A tryptophan on a helix, with an arginine next to it, marked the site on this target, a Fis family transcriptional regulator from Demequina. Loops and further helices, rich in arginine, made up the rest.

The target sequence: MRWEALFRDLEAQADAQADEQWRHEVAERTRGERASVTVAARVAAARGGSVSAVLRDGTRVSGVLVDSGGDWALVTDGGRQHLVSLASVAVLDGLPRRADVLSAVESRLSIAHALRALSRERARVAVRTGVEVAGVIVGVGADHINVLTDAGVTTTVPLASILEVAQG

The starting design, an 80-residue minibinder: SDDELEELMELMELLQEDLIKTKPRLKKVQKRLKESEGEESEEEREEDEELAYYLKRQIERLMRIMEFIAEEMIDEMESQ

The predicted pose of the binder on its target:
């Protein structure tokens, strides 16, 4: 009667195969050798390090990469935090060659989710779109935010227009 | 809305599934590094150290995302 031993052996083989697959994938991501490696995956791997980004309007954002998602990065320069749209970045320096393995969930967590987190803090923000809109985020819709400006006016900023949102 | 809360719950379940798969892999690699000291080739040890590094980073990222989603779920329930 050996099927408990057989099941244990089969389970060990499956574990070994999964480990070998995982080791190979990690090595490829460490070297940045796969053609499928994205900027978001490399940004995620840069967390804790210094980065410098030039946005499409020529603005430079530099500092420590605190966190990131599928289409955004959070960078601090010691005094301010910058929530940067990755789509708005023209040039990005300071990334290591390697990339992280991103969860499938991360691609579904857009900048809108990060903006909802900022809205919950009720912090005063500066929204850069080519123009600056300063105030408190009072609403986050599917494709826009509403900002109550310092002048007491609520203005709408489409998510696609946002280059970065700064606080601090 | 109920639809937004359901999506957040689905994302949480997917993250928990990822953690359930990833944590044992890290423990297995850490055990290998601890128990095989001196018997692994330098190349094999370096590969295990890289694997442990990536698994730790993945776990940390998953936990931060779960906290992020949990806060959004609370806000969604309170807005209803």
């Amino acid at each position: 009667m050996r099927w408990e031993a057989l099941f244990r052996d089969l389970e060990a083989q499956a574990d070994a195969q999964a480990d070998e697959q995982w080791r190979h994938e990690v090595a490829e991501r460490t070297r940045g050798e796969r053609a499928s490696v994205t900027v978001a995956a490399r940004v995620a791997a840069a967390r804790g390090g210094s980065v410098s980004a030039v946005l499409r309007d020529g603005t430079r954002v530099s500092g420590v990469l605190v966190d990131s998602g599928g289409d955004w990065a959070l960078v601090t320069d010691g005094g301010r935090q910058h929530l940067v749209s990755l789509a708005s970045v023209a040039v990005l320096d300071g990334l290591p060659r390697r990339a992280d393995v991103l969860s499938a969930v991360e691609s579904r967590l857009s900048i809108a989710h990060a903006l909802r987190a900022l809205s919950r803090e009720r912090a005063r923000v500066a929204v850069r779109t080519g123009v600056e809109v300063a105030g408190v985020i009072v609403g986050v819709g599917a494709d826009h935010i509403n900002v109550l400006t310092d002048a007491g006016v609520t203005t709408t900023v489409p998510l696609a227009s946002i280059l970065e949102v700064a606080q601090g | 809305s109920d639809d937004e809360l359901e999506e957040l719950m689905e994302l949480m379940e997917l993250l928990q599934e990822d953690l359930i798969k990833t944590k044992p892999r890290l423990k297995k690699v850490q055990k290998r590094l601890k128990e095989s000291e001196g018997e692994e080739s330098e190349e094999e040890r370096e590969e295990d150290e890289e694997l442990a590094y990536y698994l730790k980073r993945q776990i940390e990222r998953l936990m931060r995302i779960m906290e992020f989603i949990a806060e959004e779920m609370i806000d969604e329930m309170e807005s209803q």

Every structure and outcome here was computed, and none was tested in the lab. Each variant was made from the best design so far, the incumbent, and compared with it.

The first variant put threonine in place of Leu14, on the binder's first helix, and glutamate in place of Ile65, on its second. The old residues lay against the target's Val105 and Glu106, respectively. It ranked far worse, with no reliable placement on the target. Lost hydrophobic surface or repulsion between glutamates could have been responsible.

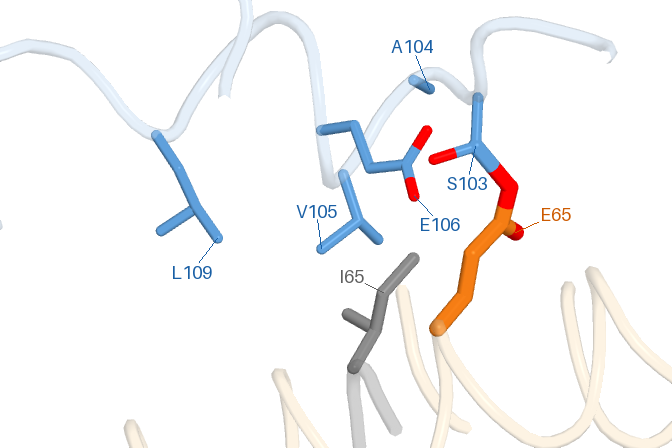
Glutamate in place of Ile65 near the target's Val105, Glu106 and Leu109, with the old side chain gray, the new one orange and target residues blue. These views use one predicted model apiece and draw its polar contacts as dashes; some don't hold up in repeat predictions, and the text doesn't count them.

Next came lysine in place of the binder's Arg25, which hydrogen-bonded to the target's Ala18 backbone and formed a salt bridge with its Asp19. The ranking hardly moved, and the incumbent stayed. Lysine rested on the target's Trp22 instead, suggesting that those polar links were dispensable.

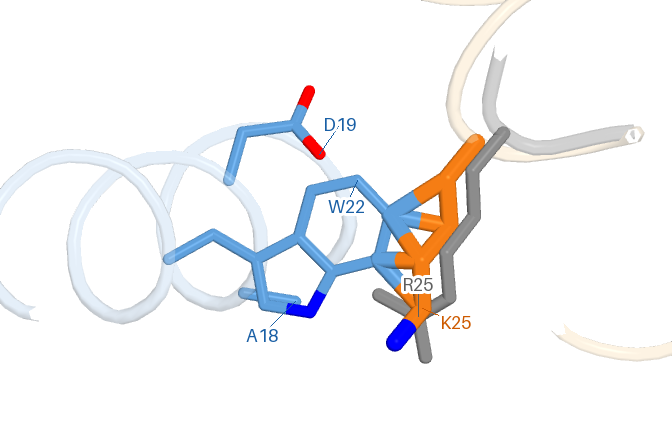
Lysine in place of Arg25, with the target's Ala18, Asp19 and Trp22.

Phenylalanine in place of the binder's Leu15, which touched the target's Val105, was paired with histidine in place of Phe68, which met the target's His113 and Ala117. This ranked far worse and gave no dependable model of the complex. Crowding at 15 and a more polar ring at 68 were both plausible causes.

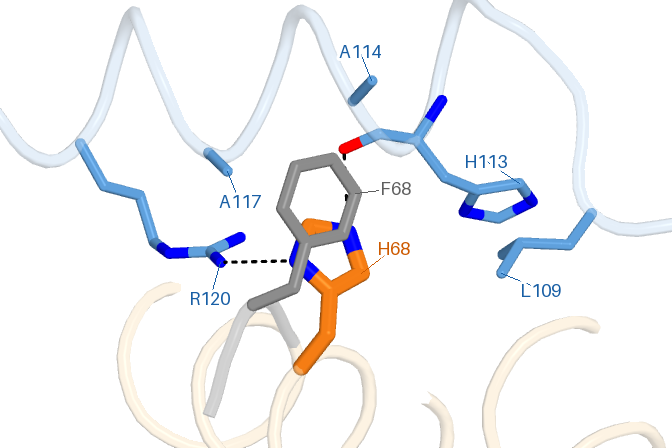
Histidine in place of Phe68, near the target's His113 and Ala117.

On the binder's second helix, methionine in place of Leu51 came with leucine in place of Ile69. The old side chains contacted the target's Trp22 and Arg23, and its Leu109, respectively. The pair ranked better and became the incumbent. Methionine kept the same partners, Leu69 only grazed Leu109, and the binder's Glu4 gained a salt bridge to the target's Arg116. The helices may have settled more comfortably, though neither mutation could be credited alone.

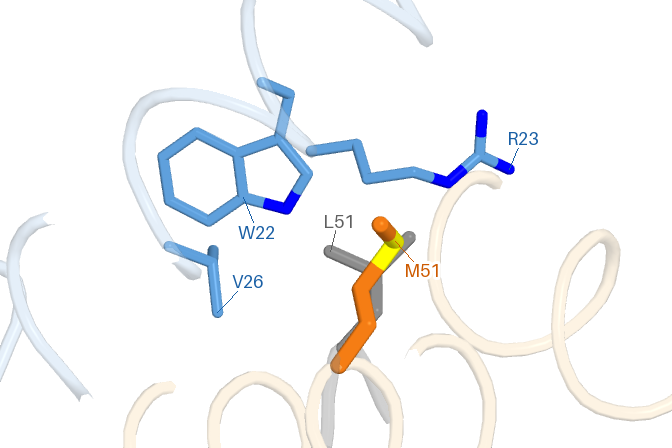
Methionine in place of Leu51, with the target's Trp22, Arg23 and Val26.

Two binder acids changed next: lysine in place of Glu7, which brushed the target's Arg108 and His113, and leucine in place of Glu50, which lay on its Thr30. The result ranked far worse, its position on the target uncertain. Losing two negative charges and adding a positive one probably suited this arginine-rich surface poorly.

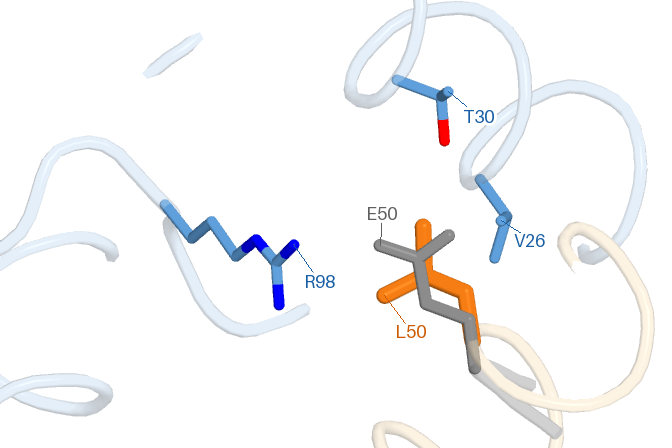
Leucine in place of Glu50, with the target's Val26, Thr30 and Arg98.

Tyrosine in place of the binder's Asp18 altered a residue in light contact with the target's Ser103, Ala104 and Val105. Alone, it ranked far worse, and no trustworthy pose emerged. A small acid can accept hydrogen bonds from backbone at the start of a helix, as here, where a bulky ring likely fitted badly.

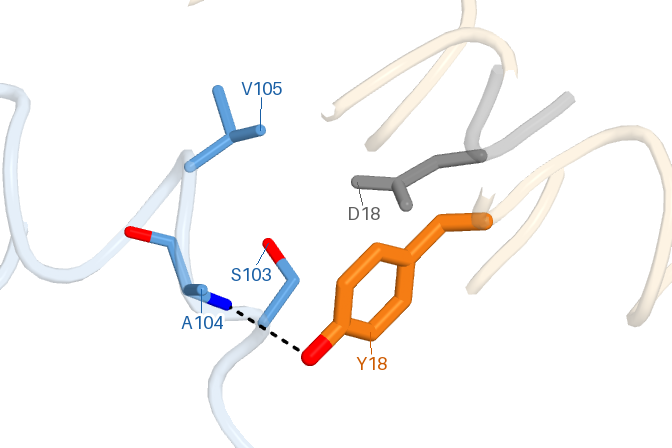
Tyrosine in place of Asp18, beside the target's Ser103, Ala104 and Val105.

Another variant combined tyrosine in place of the binder's Glu47, which skimmed the target's Arg23, with histidine in place of Arg61. That arginine formed salt bridges with the target's Asp100 and Glu106 and a hydrogen bond to its Val101 backbone. The combination ranked worse. Tyrosine hydrogen-bonded to the backbone of Trp22 and Arg23, and histidine to Glu106, but both salt bridges vanished, perhaps outweighing the gains.

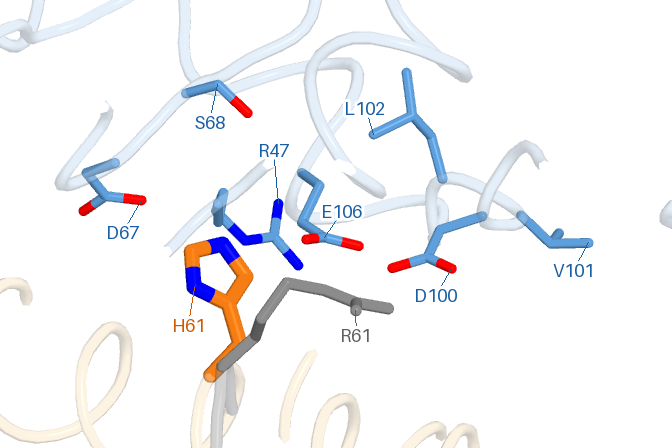
Histidine in place of Arg61, near the target's Arg47, Asp100, Val101 and Glu106.

Tyrosine in place of the binder's Leu14, now against the target's Arg108, accompanied isoleucine in place of Arg57, a salt-bridge partner of the target's Asp100. They ranked far worse, leaving the binder without a credible pose. Either the added bulk or the missing charge might explain it.

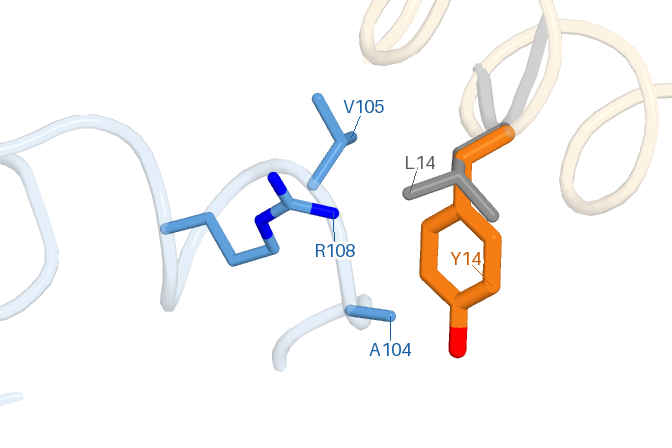
Tyrosine in place of Leu14, with the variant laid onto the earlier design's pose beside the target's Ala104, Val105 and Arg108.

Then came alanine in place of both Leu15 and Thr22 on the binder. The leucine touched the target's Val105, while the threonine had no lasting target contact. Ranking better, this variant took over as incumbent. Ala15 still met Val105, the binder's Leu14 returned to it, and Asp18 hydrogen-bonded to the target's backbone at Ala104 and Val105. A smaller side chain may have allowed a closer approach, or alanine may have steadied the helix.

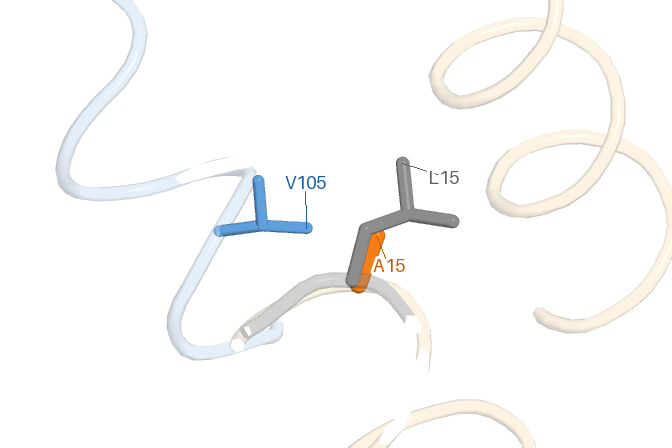
Alanine in place of Leu15, facing the target's Val105.

Phenylalanine in place of the binder's Leu8 enlarged a residue that just reached the target's Arg120. It ranked far worse. The ring only grazed the target's His113 and Arg116, the pose shifted, and the binder lost contacts as distant as Met51 with the target's Val26. The extra bulk apparently disturbed how the whole binder sat.

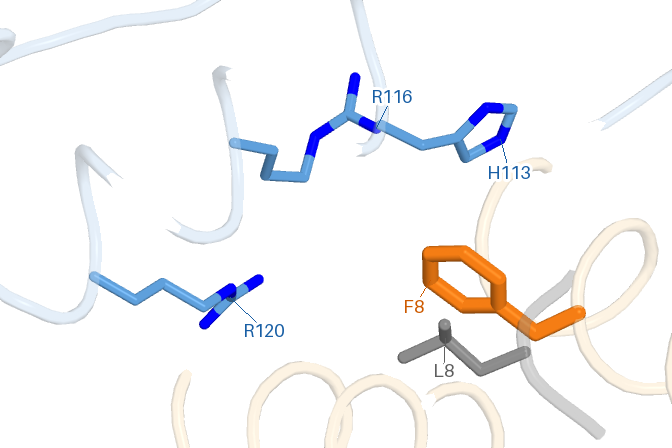
Phenylalanine in place of Leu8, with the target's His113, Arg116 and Arg120.

Methionine in place of the binder's Leu19, which had no persistent target contact, ranked about the same and was not kept. Methionine stayed clear of the target too, so a similar hydrophobic side chain presumably served equally well.

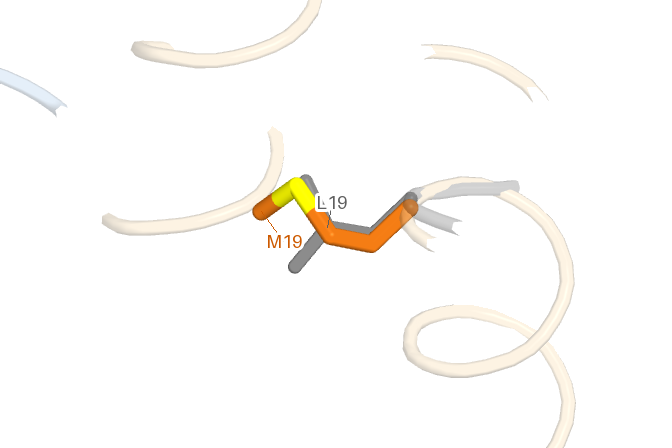
Methionine in place of Leu19, with the old binder laid onto the new pose and no target residue close enough to draw.

The next variant had tyrosine in place of both Glu7 and Met73. The binder's Glu7 by now hydrogen-bonded to the target's His113, while Met73 made no regular target contact. This one ranked far worse. Tyr7 merely brushed the target's Arg108 and His113, Tyr73 found no partner, and the binder's Leu14 and Asp18 lost links to Val105. As with lysine at 7, removing the acid was one possible cause.

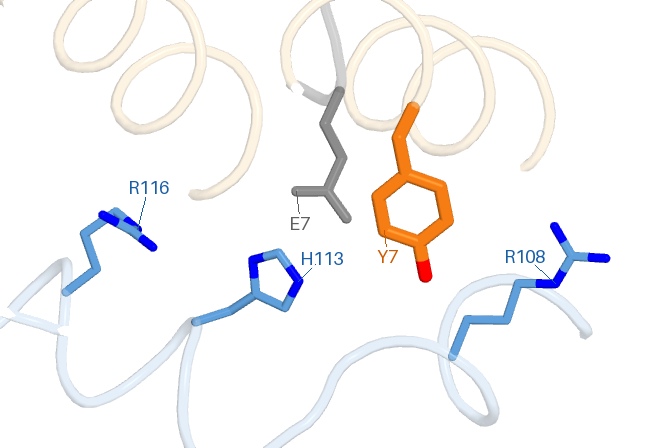
Tyrosine in place of Glu7, with the target's Arg108, His113 and Arg116.

Leucine in place of the binder's Glu50, still on the target's Thr30, returned with asparagine in place of Arg57. That arginine bridged to the target's Asp100 and hydrogen-bonded to its Ala44 backbone, close to the like-charged Arg47. The variant ranked worse. Leucine kept Thr30, but asparagine made no stable target contact. Arginine's reach and charge were probably missed, though neither position was tested alone.

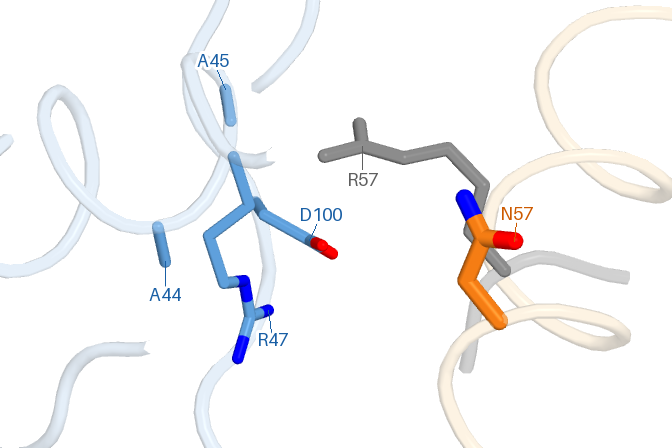
Asparagine in place of Arg57, with the target's Ala44, Ala45, Arg47 and Asp100.

Phenylalanine in place of the binder's Leu11, which nestled against the target's Val105, Arg108 and His113, ranked worse. The ring kept those partners and added Leu109, but the binder's Asp18 and Tyr54 lost hydrogen bonds to the target's backbone. The local gain seemed to cost fit elsewhere.

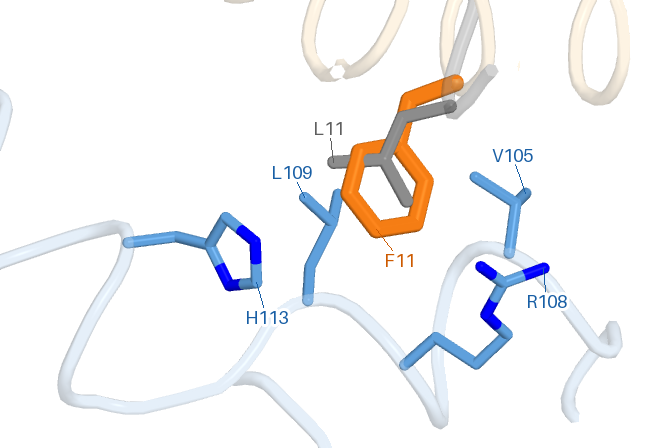
Phenylalanine in place of Leu11, among the target's Val105, Arg108, Leu109 and His113.

Methionine in place of the binder's Gln58 changed a residue that lightly touched the target's Trp22 and Ser103. It ranked better and was kept. Methionine lay along the target's Val101, Leu102 and Ser103, and a flexible, nonpolar side chain likely suited that largely hydrophobic loop better than an amide.

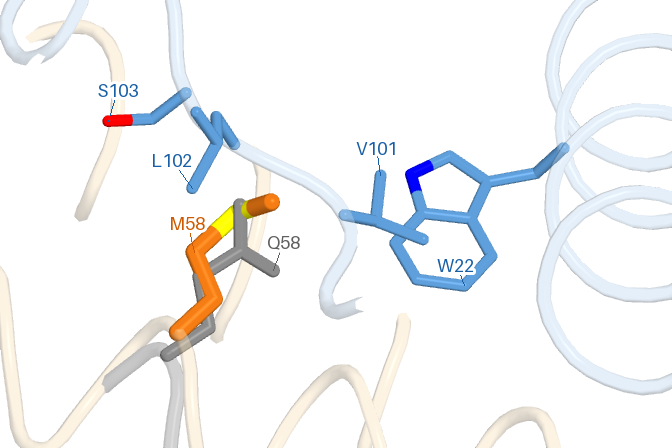
Methionine in place of Gln58, with the target's Trp22, Val101, Leu102 and Ser103.

That variant was the best overall, carrying Ala15, Ala22, Met51, Met58 and Leu69. It ranked far better than the start, with a confidently predicted interface.

The final sequence: SDDELEELMELMELAQEDLIKAKPRLKKVQKRLKESEGEESEEEREEDEEMAYYLKRMIERLMRIMEFLAEEMIDEMESQ

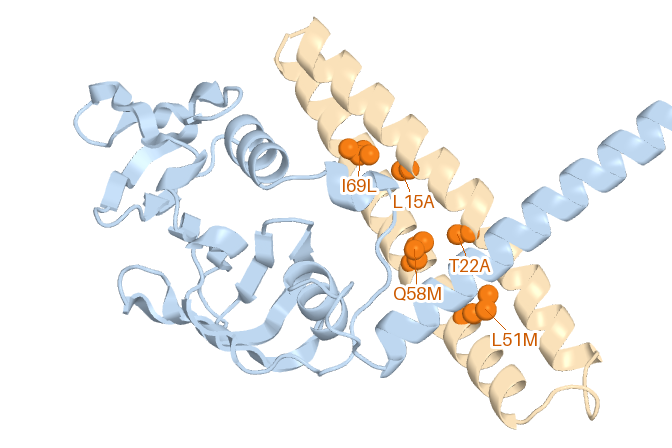
The final complex, with the target pale blue, the binder pale orange and side chains that differ from the start as orange spheres.

For this target, the predictions favored a hydrophobic center with matched charges around it. The binder's Met51, Tyr54 and Leu55 covered the target's Trp22, and methionine at 58 suited the loop around Leu102. Near the target's Val105 and Arg108, the preferred binder residues were leucines at 11 and 14, alanine at 15, isoleucine at 65 and a backbone-bonding aspartate at 18.

They also favored binder arginines at 57 and 61 facing the target's Asp100 and Glu106, and acids at 7 and 50 facing its Arg116 and Arg98, although that evidence came from paired mutations. The clearest thing to avoid was added aromatic bulk on the binder's first helix, where single mutations at 8, 11 and 18 each lowered the predicted ranking.